# Minibinder variants against a DNA-binding protein

Target, a DNA-binding protein: MNKKPTYEQLMTLIAEAAIDFQQAEILRNSLKRELSAMYATYFQAHGRPGNGERTRFDFEDPAYRGVVEFTQGAYSRWFDQRALTTRLKRKLRNLVERLERAQ

Starting binder: MTIQEQIQATADQMKLPAVIMGYMSQVISEAENDGDADQDEKAEDIRFLERLIRAYKKLGRKFNRLEREAAQ

Here is the predicted structure of the unmutated complex.
Amino acid sequence: MNKKPTYEQLMTLIAEAAIDFQQAEILRNSLKRELSAMYATYFQAHGRPGNGERTRFDFEDPAYRGVVEFTQGAYSRWFDQRALTTRLKRKLRNLVERLERAQ
Amino acid sequence: MTIQEQIQATADQMKLPAVIMGYMSQVISEAENDGDADQDEKAEDIRFLERLIRAYKKLGRKFNRLEREAAQ
């Protein structure tokens, strides 16, 4: 990017960044829904560890090894997409702030 | 540009900030409902939304001024 972009060039970059962020967010949410469904499928088939239902589980607890192995791929895809979505949000924010300063 | 063209241009300029404000409102709402949310990132998002709102209001005042001129 040129250090002296025009207003129109910045507006184009902002629109593109907004679309990229929206698309990344939609995919992140879809991957989270898939991950949640896989947790539910596993627990329905194998039961939950311990004496009660948890709203969170501990990846390092050996009782959760089975579900962690079952969901590892989906968890990794969601985790990576979440990181990308955060980066794109920050990019959008920085571009809008740059436009604001140029005015 | 004619006054009507300026009115249309101002309205067009307001569309993208409005869309981004919507995105950021949802991001902040999700962070408020998430016990593990990064509080520093949440604070940055709130400040960003506040800046977007100010920019949007400035465009809105310009739009209203232009419409008053066109009605004279």

All structures and effects here are computed predictions, and none has been confirmed by experiment.

## Acidic positions and the connecting loop

The first variant changes binder glutamate 30 to threonine and glutamate 41 to arginine. Glu30 forms a salt bridge with target Arg28 near the like-charged Glu25, while Glu41 pairs with target Lys89, Arg90 and Arg93. The variant is inferior to the start by the score and has no reliable placement. Arginine probably repels that basic patch, though the two mutations cannot be separated.

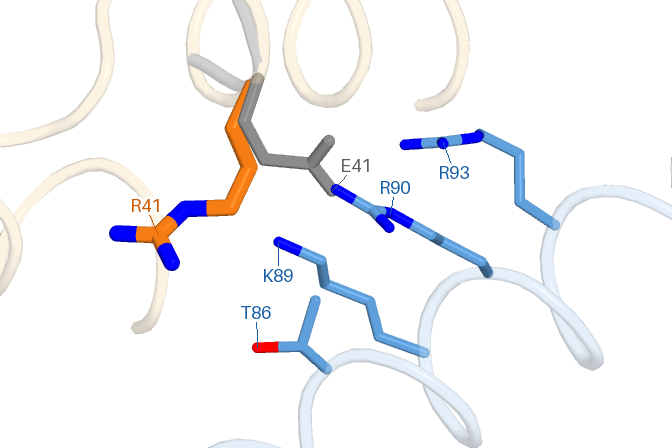
Glutamate 41 to arginine, overlaid on the earlier pose, with the old side chain gray, the new one orange and target Thr86, Lys89, Arg90 and Arg93 blue. Dashes in these pictures mark polar contacts in a single prediction; the discussion ignores those that don't recur across predictions.

In the binder's loop, aspartate 36 to tryptophan replaces a salt-bridge partner of target Arg56. Predicted binding is weaker than at the start. The binding arrangement becomes uncertain; the loop may prefer a small polar residue.

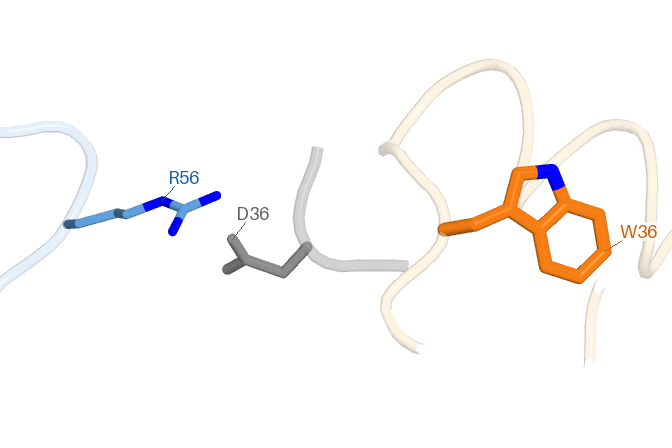
Aspartate 36 to tryptophan, overlaid on the earlier pose, with target Arg56.

## Helix 2 and its neighboring loop

Alanine 55 to phenylalanine changes a binder position with no consistent target contact. The result is a better predicted binder and becomes the best design so far. The ring rests against target Leu99, probably burying nonpolar surface beyond alanine's reach.

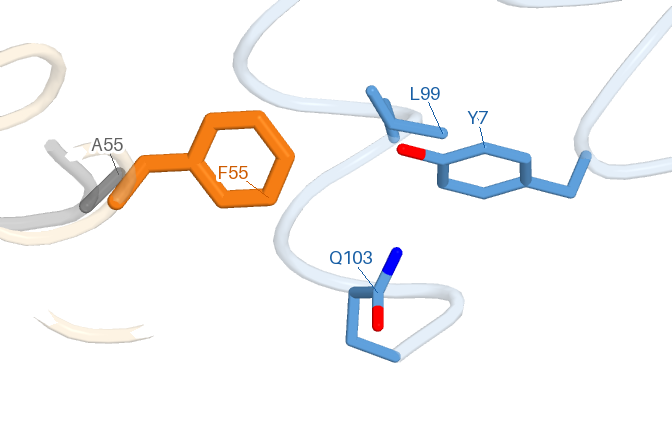
Alanine 55 to phenylalanine, with target Tyr7, Leu99 and Gln103.

With Phe55 carried forward, leucine 52 to phenylalanine alters the binder residue lying against target Val96. Predicted binding is far weaker. No dependable complex emerges, perhaps because a space that fits leucine cannot accommodate a ring.

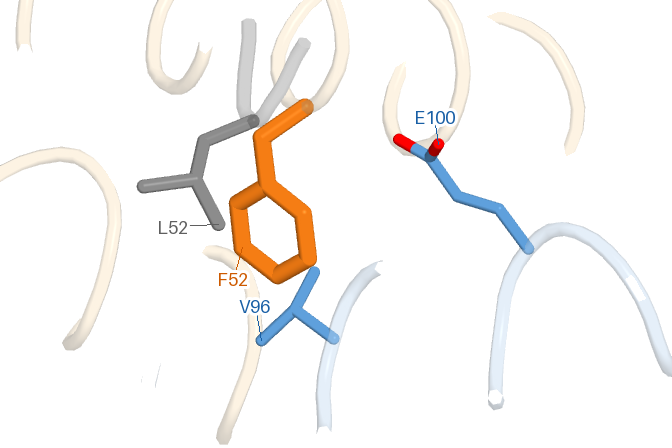
Leucine 52 to phenylalanine, with target Val96 and Glu100.

Aspartate 45 to glutamate lengthens a binder side chain that forms salt bridges with target Lys89 and Arg93. This variant is far inferior by the score, and its position is unresolved. Since the charge is unchanged, reach and geometry seem to matter.

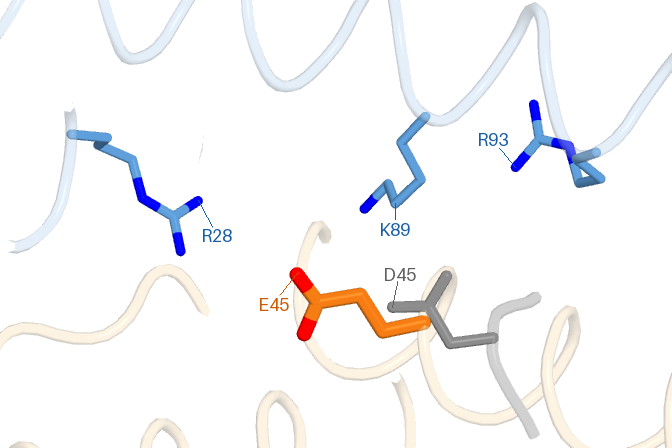
Aspartate 45 to glutamate, with target Arg28, Lys89 and Arg93.

Aspartate 36 to proline changes the binder loop where it now only grazes target Arg56. The mutation is expected to hurt. Proline makes no lasting contact, and the interface shifts: binder Glu32 gains a salt bridge to target Lys32, while binder Glu41 loses one to target Arg90. A stiffer loop may be responsible, but the contacts offer no clear explanation.

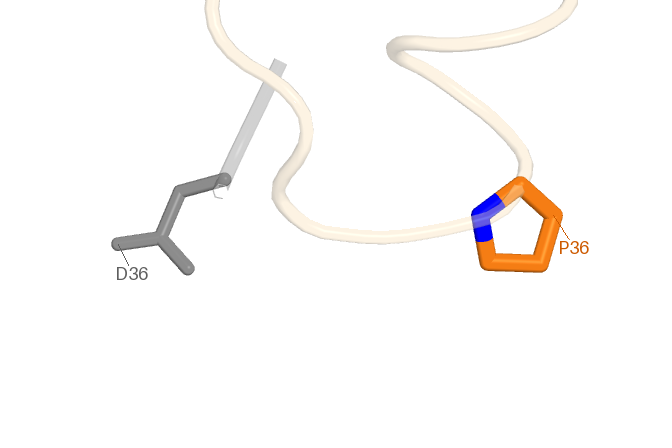
Aspartate 36 to proline, with the old binder overlaid on the new pose and no target residue close enough to draw.

The next variant combines glutamate 41 to aspartate with glutamate 44 to aspartate. Binder Glu41 pairs with target Lys89, Arg90 and Arg93, and binder Glu44 just brushes that Arg93. It is a much poorer predicted binder, with no trustworthy pose. The shorter acids may fail to reach their partners, and aspartate is also less favorable in helices.

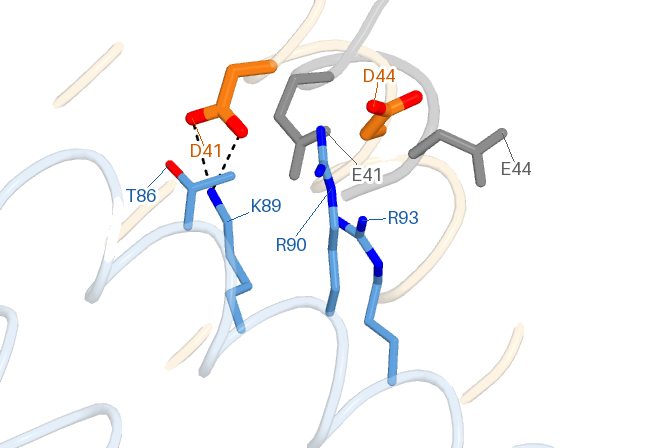
Glutamates 41 and 44 to aspartate, with target Thr86, Lys89, Arg90 and Arg93.

Glutamate 41 to arginine now accompanies arginine 51 to histidine. Binder Glu41 faces the same basic patch, and binder Arg51 forms a salt bridge with target Glu100. The variant is predicted to bind far more weakly and cannot be placed reliably. Charge repulsion at position 41 is again plausible, although histidine may contribute.

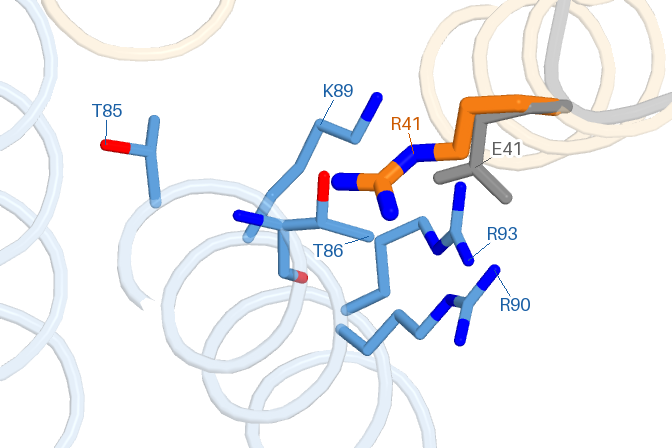
Glutamate 41 to arginine, overlaid on the earlier pose, with target Thr85, Thr86, Lys89, Arg90 and Arg93.

## The contact faces of both helices

Isoleucine 20 to methionine and methionine 24 to arginine both alter binder helix 1. Ile20 sits against target Ala18 and Leu92, while Met24 lightly touches target Lys89. Predicted binding is much weaker, and the new contacts are uncertain. Losing the branched side chain and putting positive charge near a lysine could each be costly.

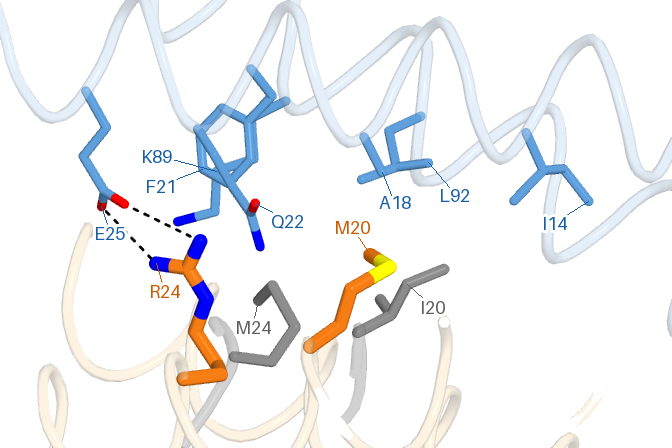
Isoleucine 20 to methionine and methionine 24 to arginine, with target residues including Ala18, Phe21, Lys89 and Leu92.

Leucine 16 to tryptophan enlarges a binder residue nestled among target Met11, Ile14 and Ala15. By the score it is far inferior. No convincing pose results, suggesting that the indole is too bulky for this nonpolar patch.

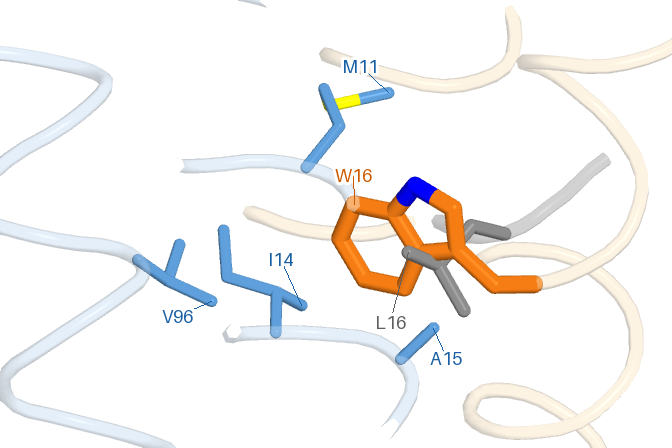
Leucine 16 to tryptophan, with target Met11, Ile14, Ala15 and Val96.

Another variant pairs isoleucine 20 to serine with aspartate 45 to phenylalanine. Binder Ile20 contacts target Ala18 and Leu92, and binder Asp45 pairs with target Lys89 and Arg93. Together they are expected to hurt greatly. The complex is poorly defined, probably because nonpolar packing and charge pairing are given up at once.

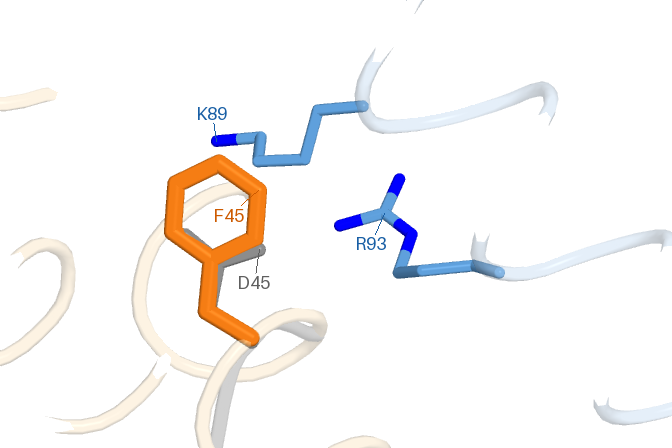
Aspartate 45 to phenylalanine, overlaid on the earlier pose, with target Lys89 and Arg93.

Tyrosine 23 to isoleucine comes with arginine 51 to tyrosine. Binder Tyr23 touches target Ala18 and hydrogen-bonds to target Gln22, while binder Arg51 pairs with target Glu100. This variant is predicted to bind far more tightly, so both mutations join Phe55 in the best design so far. Ile23 lies against target Phe21 and Gln22, and Tyr51 runs along target Glu97 and Glu100, hydrogen-bonding to the latter. Binder Met24 also reaches target Phe21, and binder Asp34 gains a salt bridge with target Lys32. Closer nonpolar packing around Phe21 may explain part of the gain, but neither mutation is tested alone.

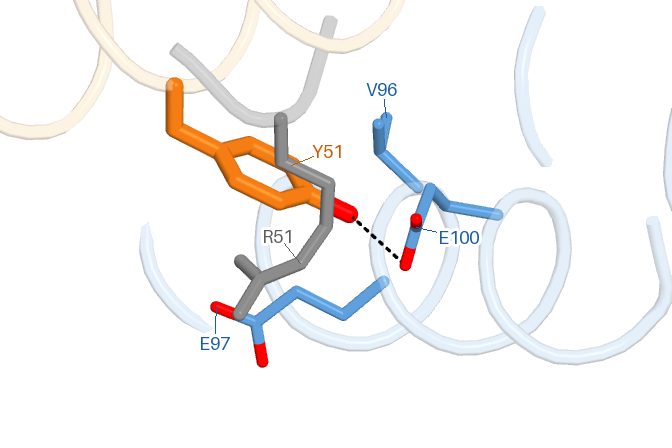
Arginine 51 to tyrosine, with target Val96, Glu97 and Glu100.

## The rim of the interface

Lysine 62 to isoleucine changes a binder residue that skims target Gln103. Predicted binding is about the same, and the mutation is not kept. Isoleucine makes an equally faint contact, and a new hydrogen bond from binder Lys58 to the backbone of target Glu100 brings no evident benefit.

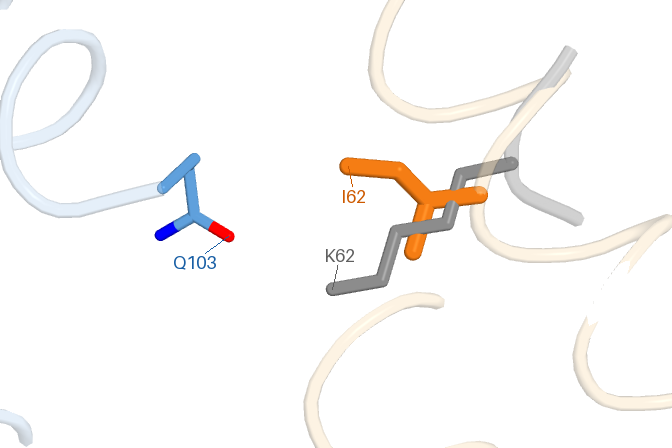
Lysine 62 to isoleucine, with target Gln103.

Next come glutamate 30 to asparagine and glutamate 32 to leucine. Binder Glu30 only grazes target Asn29, and binder Glu32 has no regular partner. The variant is level by the score and is set aside. Contacts are unchanged, suggesting that these positions contribute little in this design.

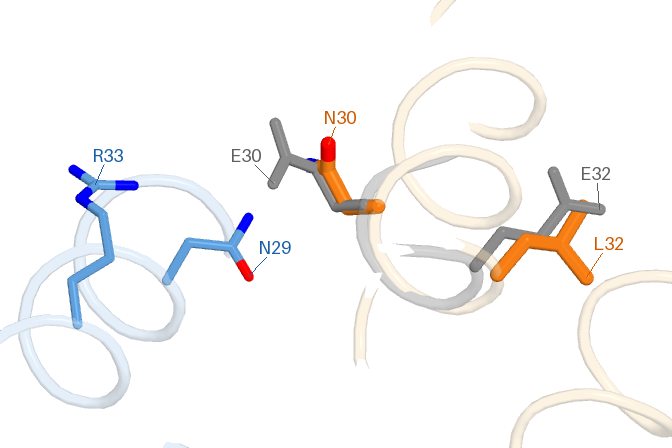
Glutamate 30 to asparagine and glutamate 32 to leucine, with target Asn29 and Arg33.

## Helix 1 and the acidic patch

Leucine 16 to tyrosine is paired with isoleucine 23 to glutamate. Binder Leu16 touches target Met11, Ile14 and Ala15, and binder Ile23 covers target Phe21 and Gln22. The result is a far poorer predicted binder. Tyr16 keeps leucine's partners, whereas Glu23 makes only glancing contacts. A charge beside the target's Phe21 is a likely cost, though tyrosine's bulk may also matter.

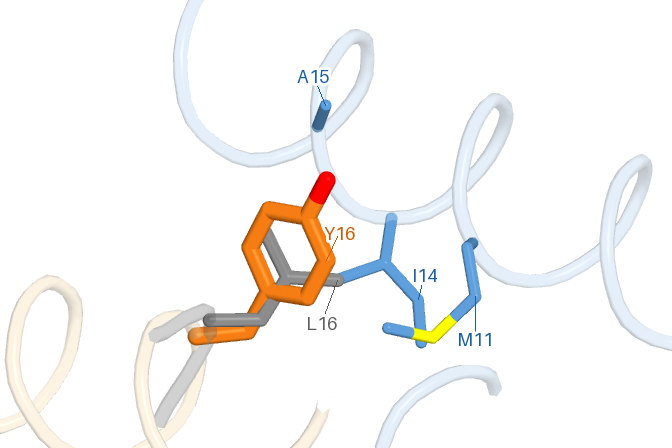
Leucine 16 to tyrosine, with target Met11, Ile14 and Ala15.

Leucine 16 to methionine alters the same nonpolar contact, alongside aspartate 36 to proline, where the binder loop now brushes target Lys32. Predicted binding is essentially unchanged, and neither mutation is retained. Met16 trades target Ala15 for Val96 and Leu99, binder Phe55 loses that Leu99 contact, and binder Met24 leaves target Phe21. Binder Pro36 has no stable partner. The gains and losses may cancel.

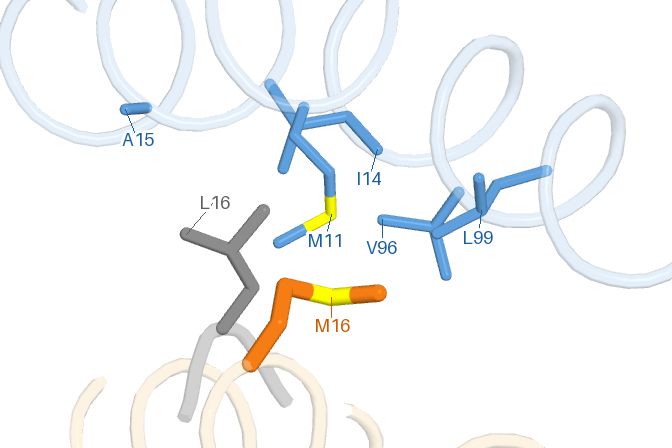
Leucine 16 to methionine, with target Met11, Ile14, Ala15, Val96 and Leu99.

Aspartate 38 to arginine and glutamate 41 to tryptophan replace two binder acids. Asp38 pairs with target Arg82, and Glu41 now pairs with target Arg28 and Lys89. The variant is predicted to bind more weakly. Arg38 finds no steady partner, and Trp41 leans on target Arg82, which probably cannot repay the lost salt bridges.

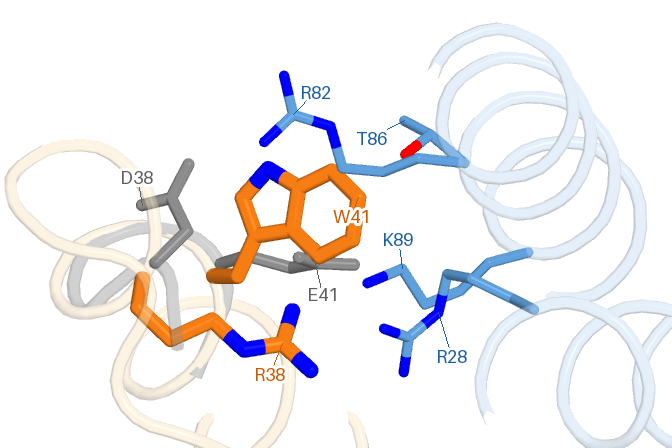
Aspartate 38 to arginine and glutamate 41 to tryptophan, with target Arg28, Arg82, Thr86 and Lys89.

Proline 17 to leucine changes a residue in binder helix 1 that has no persistent target contact. The variant is superior by the score and is kept. Leucine only grazes target Val96, but binder Ala9 and Gln13 now meet target Tyr7 and Leu99, respectively. Proline lacks a backbone hydrogen-bond donor, so replacing it may let a more regular helix settle against the target.

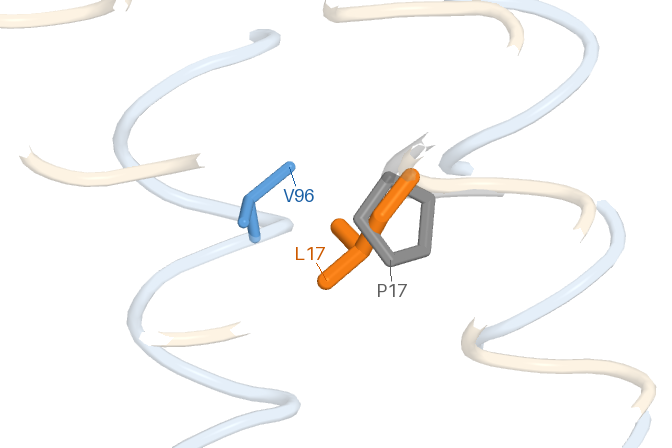
Proline 17 to leucine, with target Val96.

## The whole interface

The best design overall carries Leu17, Ile23, Tyr51 and Phe55. It is predicted to bind far more tightly than the start, with a confidently modelled interface.

Final binder: MTIQEQIQATADQMKLLAVIMGIMSQVISEAENDGDADQDEKAEDIRFLEYLIRFYKKLGRKFNRLEREAAQ

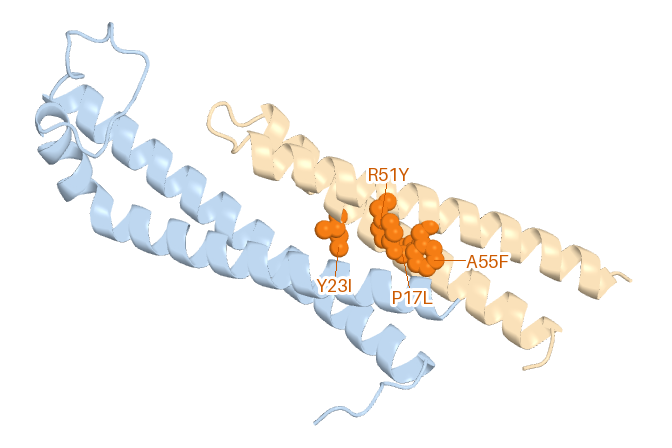
The final complex, with the target pale blue, the binder pale orange and side chains that differ from the start as orange spheres.

The predictions favor a proline-free contact stretch in binder helix 1, with medium-sized nonpolar side chains: Leu16 against target Met11, Ile14 and Ala15, Ile20 against target Leu92, and Ile23, Met24 and Val27 around target Phe21. On helix 2, they favor Phe48 against target Arg93, Tyr51 (tested together with Ile23) at target Glu100, and Phe55 on target Leu99. The target's basic residues are best met by acids of suitable length, with binder Glu41 reaching Arg28 and Lys89 and binder Asp45 also pairing with Lys89.

Binder positions 30, 32 and 62 appear tolerant. The predictions disfavor rings at 16 and 52, tryptophan at 36 and a longer acid at 45, while proline at 36 brings no gain. Judging from paired mutations, they also argue against serine at 20, charge at 23 or 24, and shortening, removing or reversing the acid at 41.